# Side-chain changes in a nanobody against a DUF6673 protein

The starting design was a nanobody that sat with all three of its CDR loops against a largely helical surface of a DUF6673 domain-containing protein from Eubacteriales. None of these binders was made or assayed, so every structure and outcome is a prediction.

Target sequence: MSLWKWNNVELEVDMEDAEFLERYEAAFKKMGETEKTLQKTGSQSEIVKEFCKMFYDLFDDLFGDGTGDQLFTGKMNSRICEECYDSFLAECQKGILAAAERRNNRMNKFRPNRQQRRKTGK

Starting design: EVQLVESGGGLVQPGRSLTLSCAASGFYFTIYGMGWYRQAPGKQRELVAAINSVFSYYADSVKGRFTISRDNAKNSIYLQMNSLRPEDTALYYCARRLILGNDDNAVWGQGTQVTVSS

This is the structural model for those sequences.
């Protein structure tokens, strides 16, 4: 279990907890279905609003109603939503890697996008 | 409509290199993970490498030889394949995926052939 922090909000991420994993899988499946229906042409403001709402729904499904409002400060900003989403994915990946290390298993199924980023972030 | 278009396959000698490309369209590229799969004749399709915005994965058979990369500005992923072996011969598919550690809802392209022989 770890505490994911974003915008002064702290939320539990536990990639070893069955109930959390059920919410995680369901929420991401729903997000994938929502993405299929997103408006891709027309009013740019409506495109951004629908895109952002997808992330509000994701985090509300994961952590409960109102979570998106806290994370995004009520804003419909696509960059903020994407940055928050990337931060969350990184926390999930840390949980997956930590669980694999505890099991002393063969090898990680995922690693950072660039092999050197952990080293070269210096 | 979701489209994934692979390119860069060909016939090469063992020990040589190839770069595969996949151009994606019809979806919000940045929220999805992407992957390269391959299928040799008579075998099951297998995951070769995967990438999302924050990390990458490689099958054991290709670690150290293959590198997956991603260019969000071009909605593209790439597979740099070095030190190619005859057992790398396969039809290579680009795929879209969303859930970490689970390939449910993968969508694929038509594939590009890689043939490694002398």

Residues are numbered sequentially along each chain, not by an antibody scheme. In CDR1, I31 nestled among target M31, E35, F51, M54, F55 and Y85. Binder Y28 and Y32 hydrogen-bonded to target E35, and binder T30 to target E82. In CDR2, S53, V54 and F55 lay along the target helix bearing D86, A90 and Q93. In CDR3, L98, I99 and L100 covered target Y24, F28, L89 and C92.

## I31F

The I31F variant was far less likely to bind than the starting design, by the model. Isoleucine had occupied a mostly hydrophobic pocket, with a backbone hydrogen bond to target Y85. Phenylalanine gave no reliable placement of the binder, perhaps because its rigid ring was too large for the space.

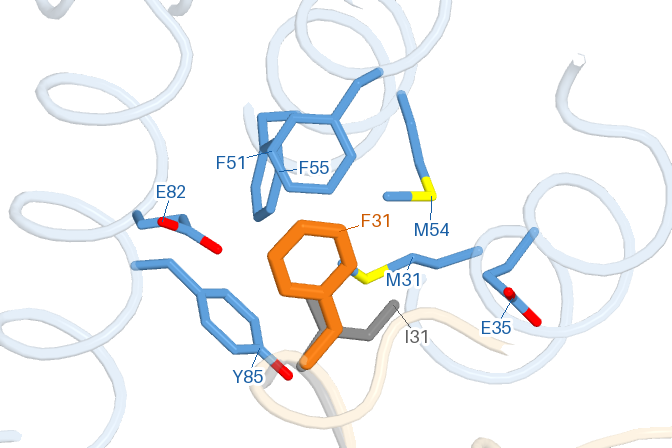
I31F laid onto the earlier pose near target M31, F51, F55 and Y85, with the old side chain gray, the new one orange and target residues blue. Here and below, any dashes link polar atoms that lie close in one sampled model; the text follows the consensus of the predictions, so the two can differ.

## Y32K

Changing Y32 to lysine in CDR1 was expected to hurt severely. Tyrosine had both hydrogen-bonded to target E35 and rested against it. Lysine could in principle pair with glutamate, but no dependable complex emerged, suggesting that a flexible, charged chain could not replace the ring.

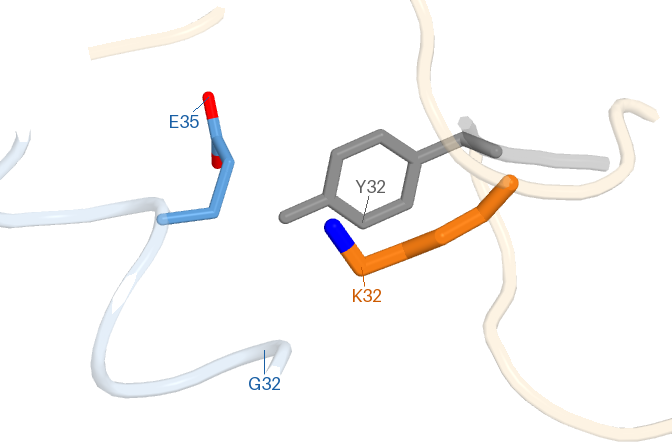
Y32K laid onto the earlier pose, beside target G32 and E35.

## S53N

S53N, in CDR2, outperformed the starting design in silico by a wide margin. Asparagine kept serine's hydrogen bond to target D86 and also packed against that residue, plausibly because its longer side chain fitted more snugly. The binder shifted, and its I31 lost contact with target F51. This variant became the current lead.

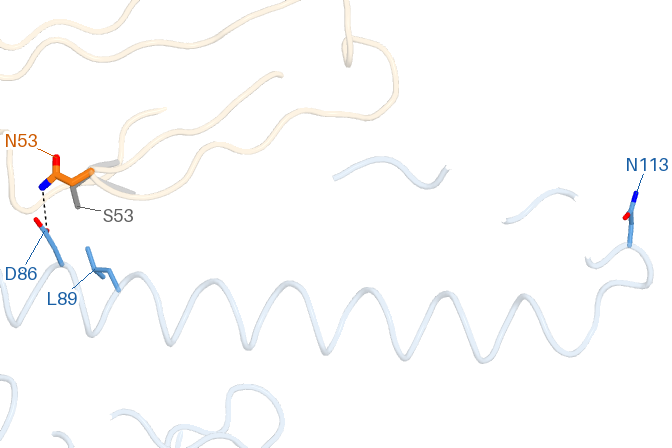
S53N with target D86, L89 and N113.

## Y28S and F55W

Together, Y28S and F55W greatly underperformed the current lead in silico. Binder Y28 had lain against target E35, L38, K40 and F51, and binder F55 against target Q93 and L97. The variant's position was uncertain, and either shrinking the first side chain or enlarging the second could have been responsible.

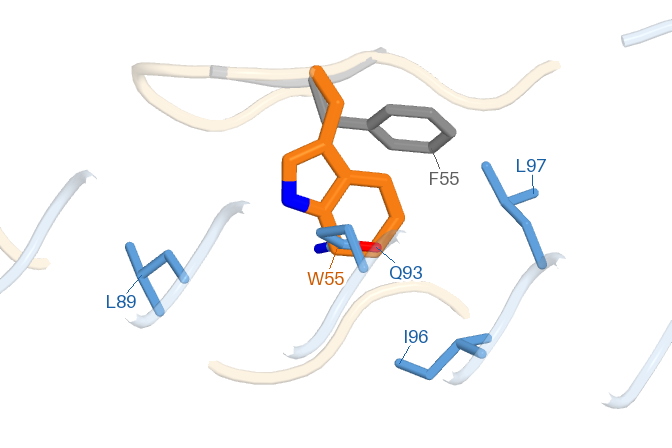
F55W laid onto the earlier pose, near target L89, Q93, I96 and L97.

## N53H

With N53H, the nanobody was less likely to bind, by the model. Histidine still touched target D86 but lacked asparagine's hydrogen bond, a likely reason for the decline. The binder moved, gaining a salt bridge from its D104 to target K29 while its V54 lost contact with target L89. N53 was retained.

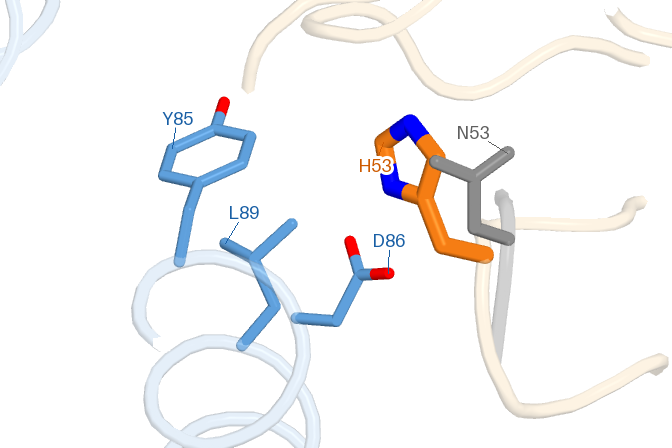
N53H with target Y85, D86 and L89.

## Y32K in the S53N background

Made on the current lead, Y32K again underperformed badly in silico. The tyrosine that had bonded to and packed against target E35 was gone, and the binder could not be placed reliably. Asparagine at binder position 53 evidently did not compensate.

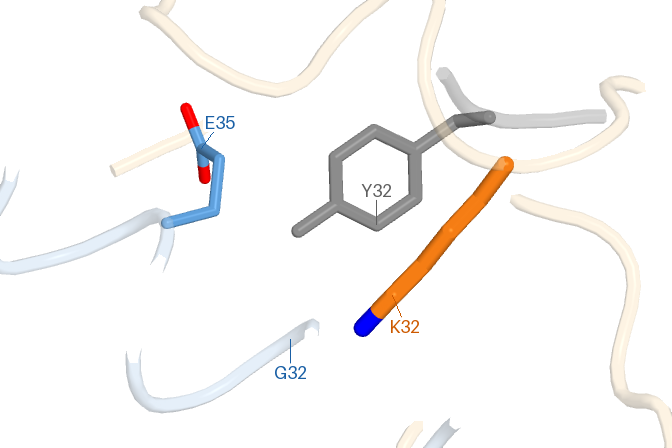
Y32K superimposed on the earlier pose, with target G32 and E35.

## I31V and Y32H

The paired CDR1 changes I31V and Y32H were expected to hurt greatly. Valine offered less bulk than isoleucine to the pocket around target M54, F55 and Y85, and histidine had less reach than tyrosine toward target E35. No trustworthy arrangement resulted, and the two effects could not be separated.

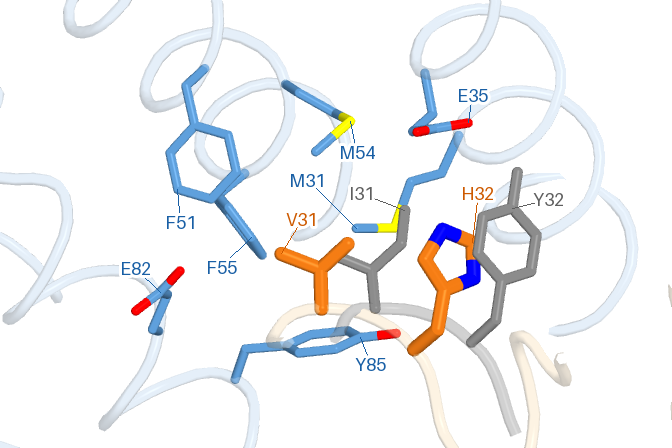
I31V and Y32H with target residues including E35, M54, F55 and Y85.

## Y28G and L100I

The variant carrying Y28G and L100I was much less likely to bind, by the model. Glycine removed the ring that had covered target L38 and F51 and may have loosened CDR1, while isoleucine reshaped the CDR3 side chain that had met target I96. The new contacts were uncertain, and neither change could be blamed alone.

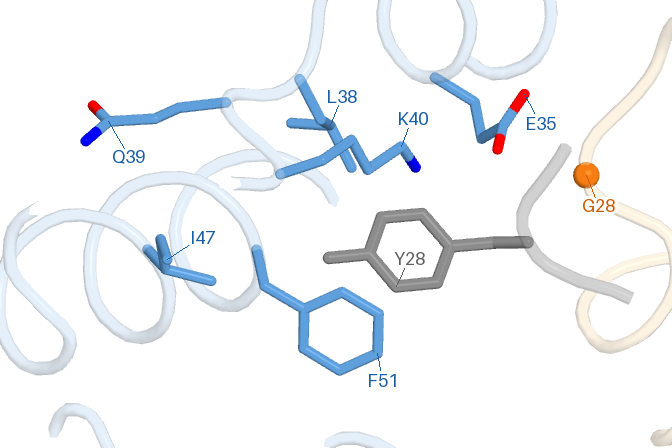
Y28G with target residues including E35, L38, K40 and F51.

## I99W

I99W, in CDR3, performed about as well as the current lead in silico. Isoleucine had leaned on target F28, whereas tryptophan reached target Y24. The binder shifted, and its L100 lost contact with target I96, so gains and losses may have cancelled. The change was not kept.

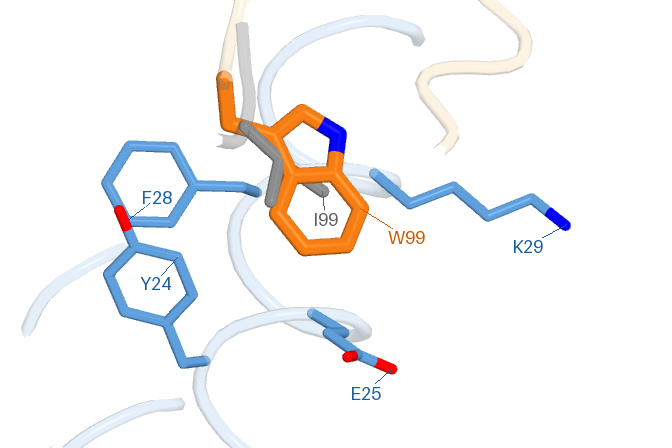
I99W with target Y24, E25, F28 and K29.

## N53K and I99A

Combining N53K with I99A was expected to hurt. Lysine stayed against target D86, with a salt bridge in place of the hydrogen bond. Alanine still touched target F28, and binder I31 regained target F51. These contacts did not explain the decline.

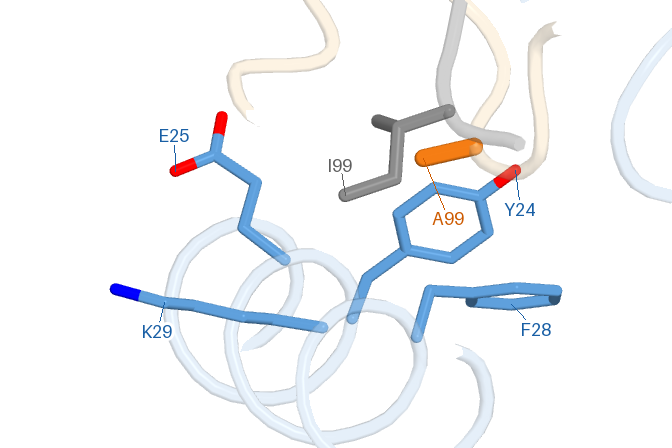
I99A with target Y24, E25, F28 and K29.

## Y28D

Y28D underperformed the current lead in silico by a large margin. A short, charged side chain replaced the ring that had spanned target E35, L38, K40 and F51, leaving no convincing complex. Lost aromatic packing would fit all the replacements tried here, and aspartate may also have been repelled by target E35.

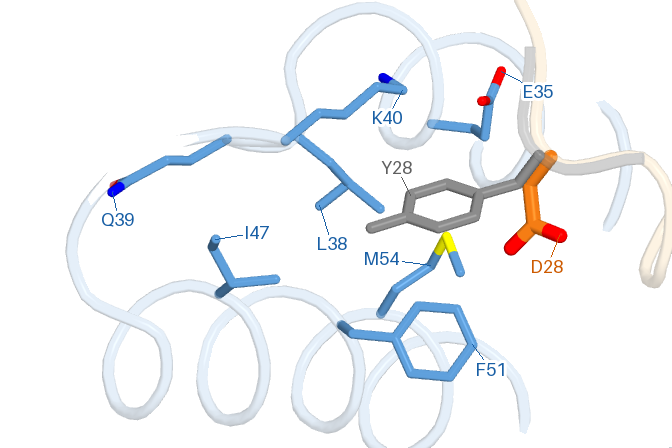
Y28D laid onto the earlier pose, near target E35, L38, K40 and F51.

## V54N

V54N, in CDR2, left the nanobody far less likely to bind, by the model. Valine had packed against target D86, L89 and A90, but asparagine only grazed D86. The binder shifted, bringing its F55 onto target A90. A polar amide probably suited this partly nonpolar patch poorly.

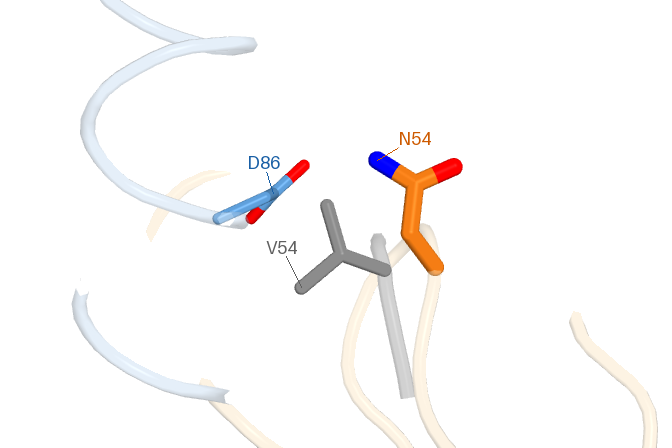
V54N beside target D86, with the old binder laid onto the new pose.

## I99N and N105D

The CDR3 pair I99N and N105D outperformed the current lead in silico. Binder N99 kept the contact with target F28, added target L89 and hydrogen-bonded to target Y85. Binder residue 105 only brushed target K29 before and after, although aspartate offered a complementary charge. Either change could have contributed, and both joined S53N in the current lead.

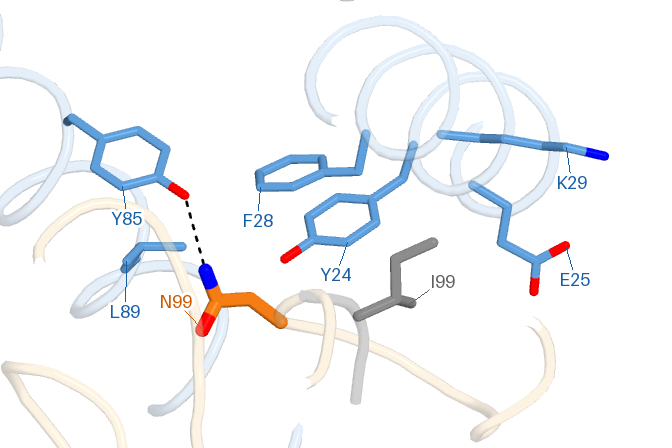
I99N with target residues including E25, F28, Y85 and L89.

## N53S

The reversion N53S was expected to hurt. Serine preserved the hydrogen bond to target D86 but gave up the packing against it, and binder I31 lost contact with target M31. This supported the inference that asparagine helped by providing both interactions.

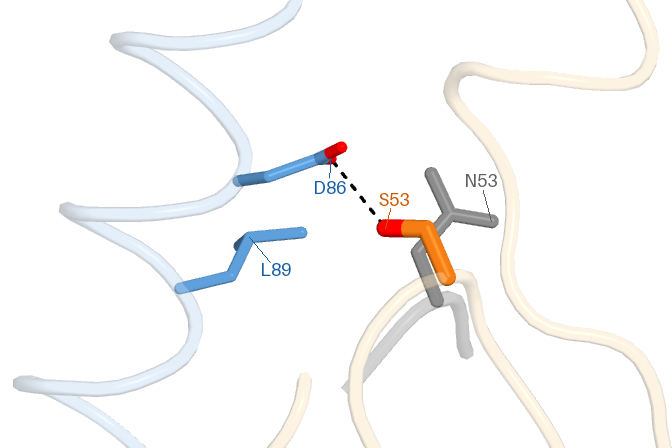
N53S with target D86 and L89.

## N53Q and D105Y

N53Q with D105Y underperformed heavily in silico. Glutamine lay against target D86 and L89 without asparagine's hydrogen bond, and binder V54 lost contact with target D86. Tyrosine, meanwhile, gained packing and a hydrogen bond with target K29. The missing bond echoed N53H, but the paired changes left the cause unsettled.

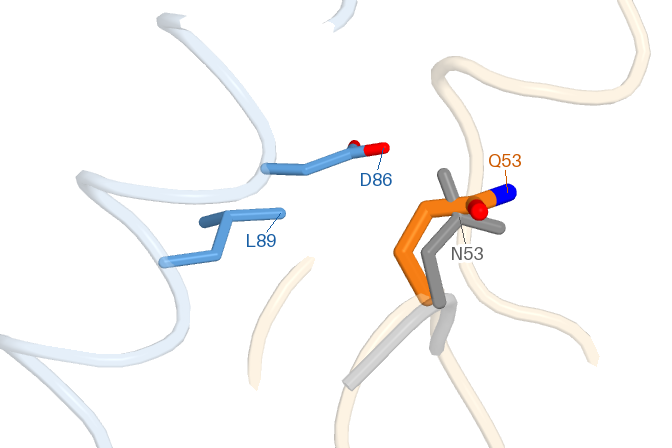
N53Q with target D86 and L89.

## G101F

G101F, in CDR3, made the nanobody more likely to bind, by the model. Glycine had made no lasting contact, whereas phenylalanine settled against target M15, L21, Y24 and I96. Covering this hydrophobic patch probably drove the gain, though binder N99 also acquired a hydrogen bond to target E25. The change was kept.

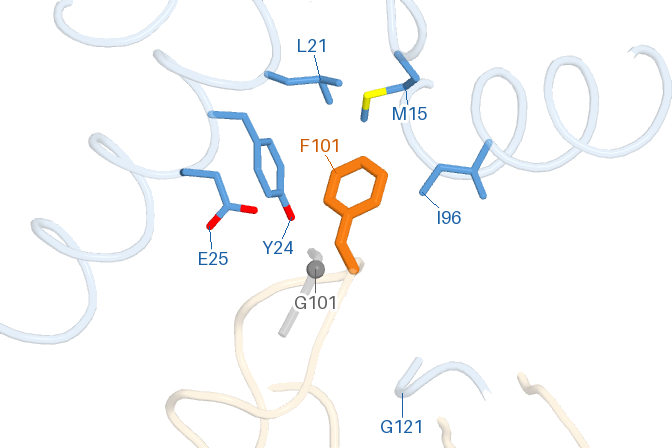
G101F with target residues including M15, L21, Y24, E25 and I96.

## S53N, I99N, G101F and N105D together

The best design overall carried these four changes and far outperformed the starting design in silico, with a confidently predicted interface.

Final design: EVQLVESGGGLVQPGRSLTLSCAASGFYFTIYGMGWYRQAPGKQRELVAAINNVFSYYADSVKGRFTISRDNAKNSIYLQMNSLRPEDTALYYCARRLNLFNDDDAVWGQGTQVTVSS

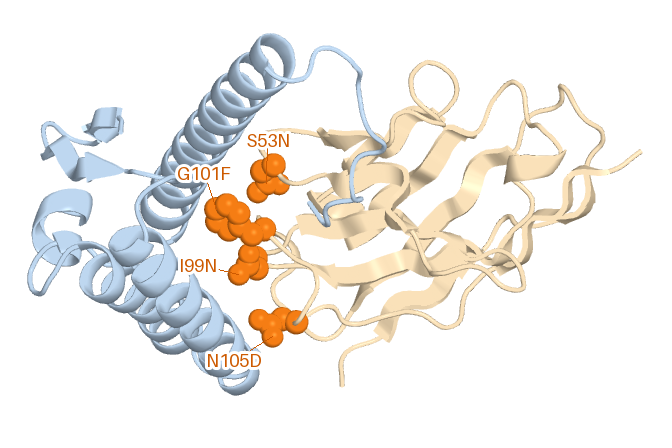
The final complex, with the target pale blue, the binder pale orange and side chains that differ from the start as orange spheres.

## What this target wants from a binder

In CDR1, the predictions favored keeping Y28 over target L38 and F51, I31 in the hydrophobic pocket, and Y32 against target E35. Every variant that altered these residues fared far worse, although several carried a second change. Binder T30 kept its hydrogen bond to target E82 but was never varied.

In CDR2, they favored asparagine at 53, which both hydrogen-bonded to and packed against target D86, and nonpolar valine at 54, against target L89 and A90.

In CDR3, they favored an aromatic ring at 101 for the patch around target L21 and Y24, alongside the packing from binder L98 and L100. Position 99 was more tolerant, and its asparagine, finally bonded to target E25, was introduced only together with D105.

The predictions argued against small or acidic residues at binder position 28, phenylalanine at 31, lysine at 32, side chains larger than asparagine at 53, and a polar amide at 54. Near the target's acidic residues, fit appeared to matter more than opposite charge.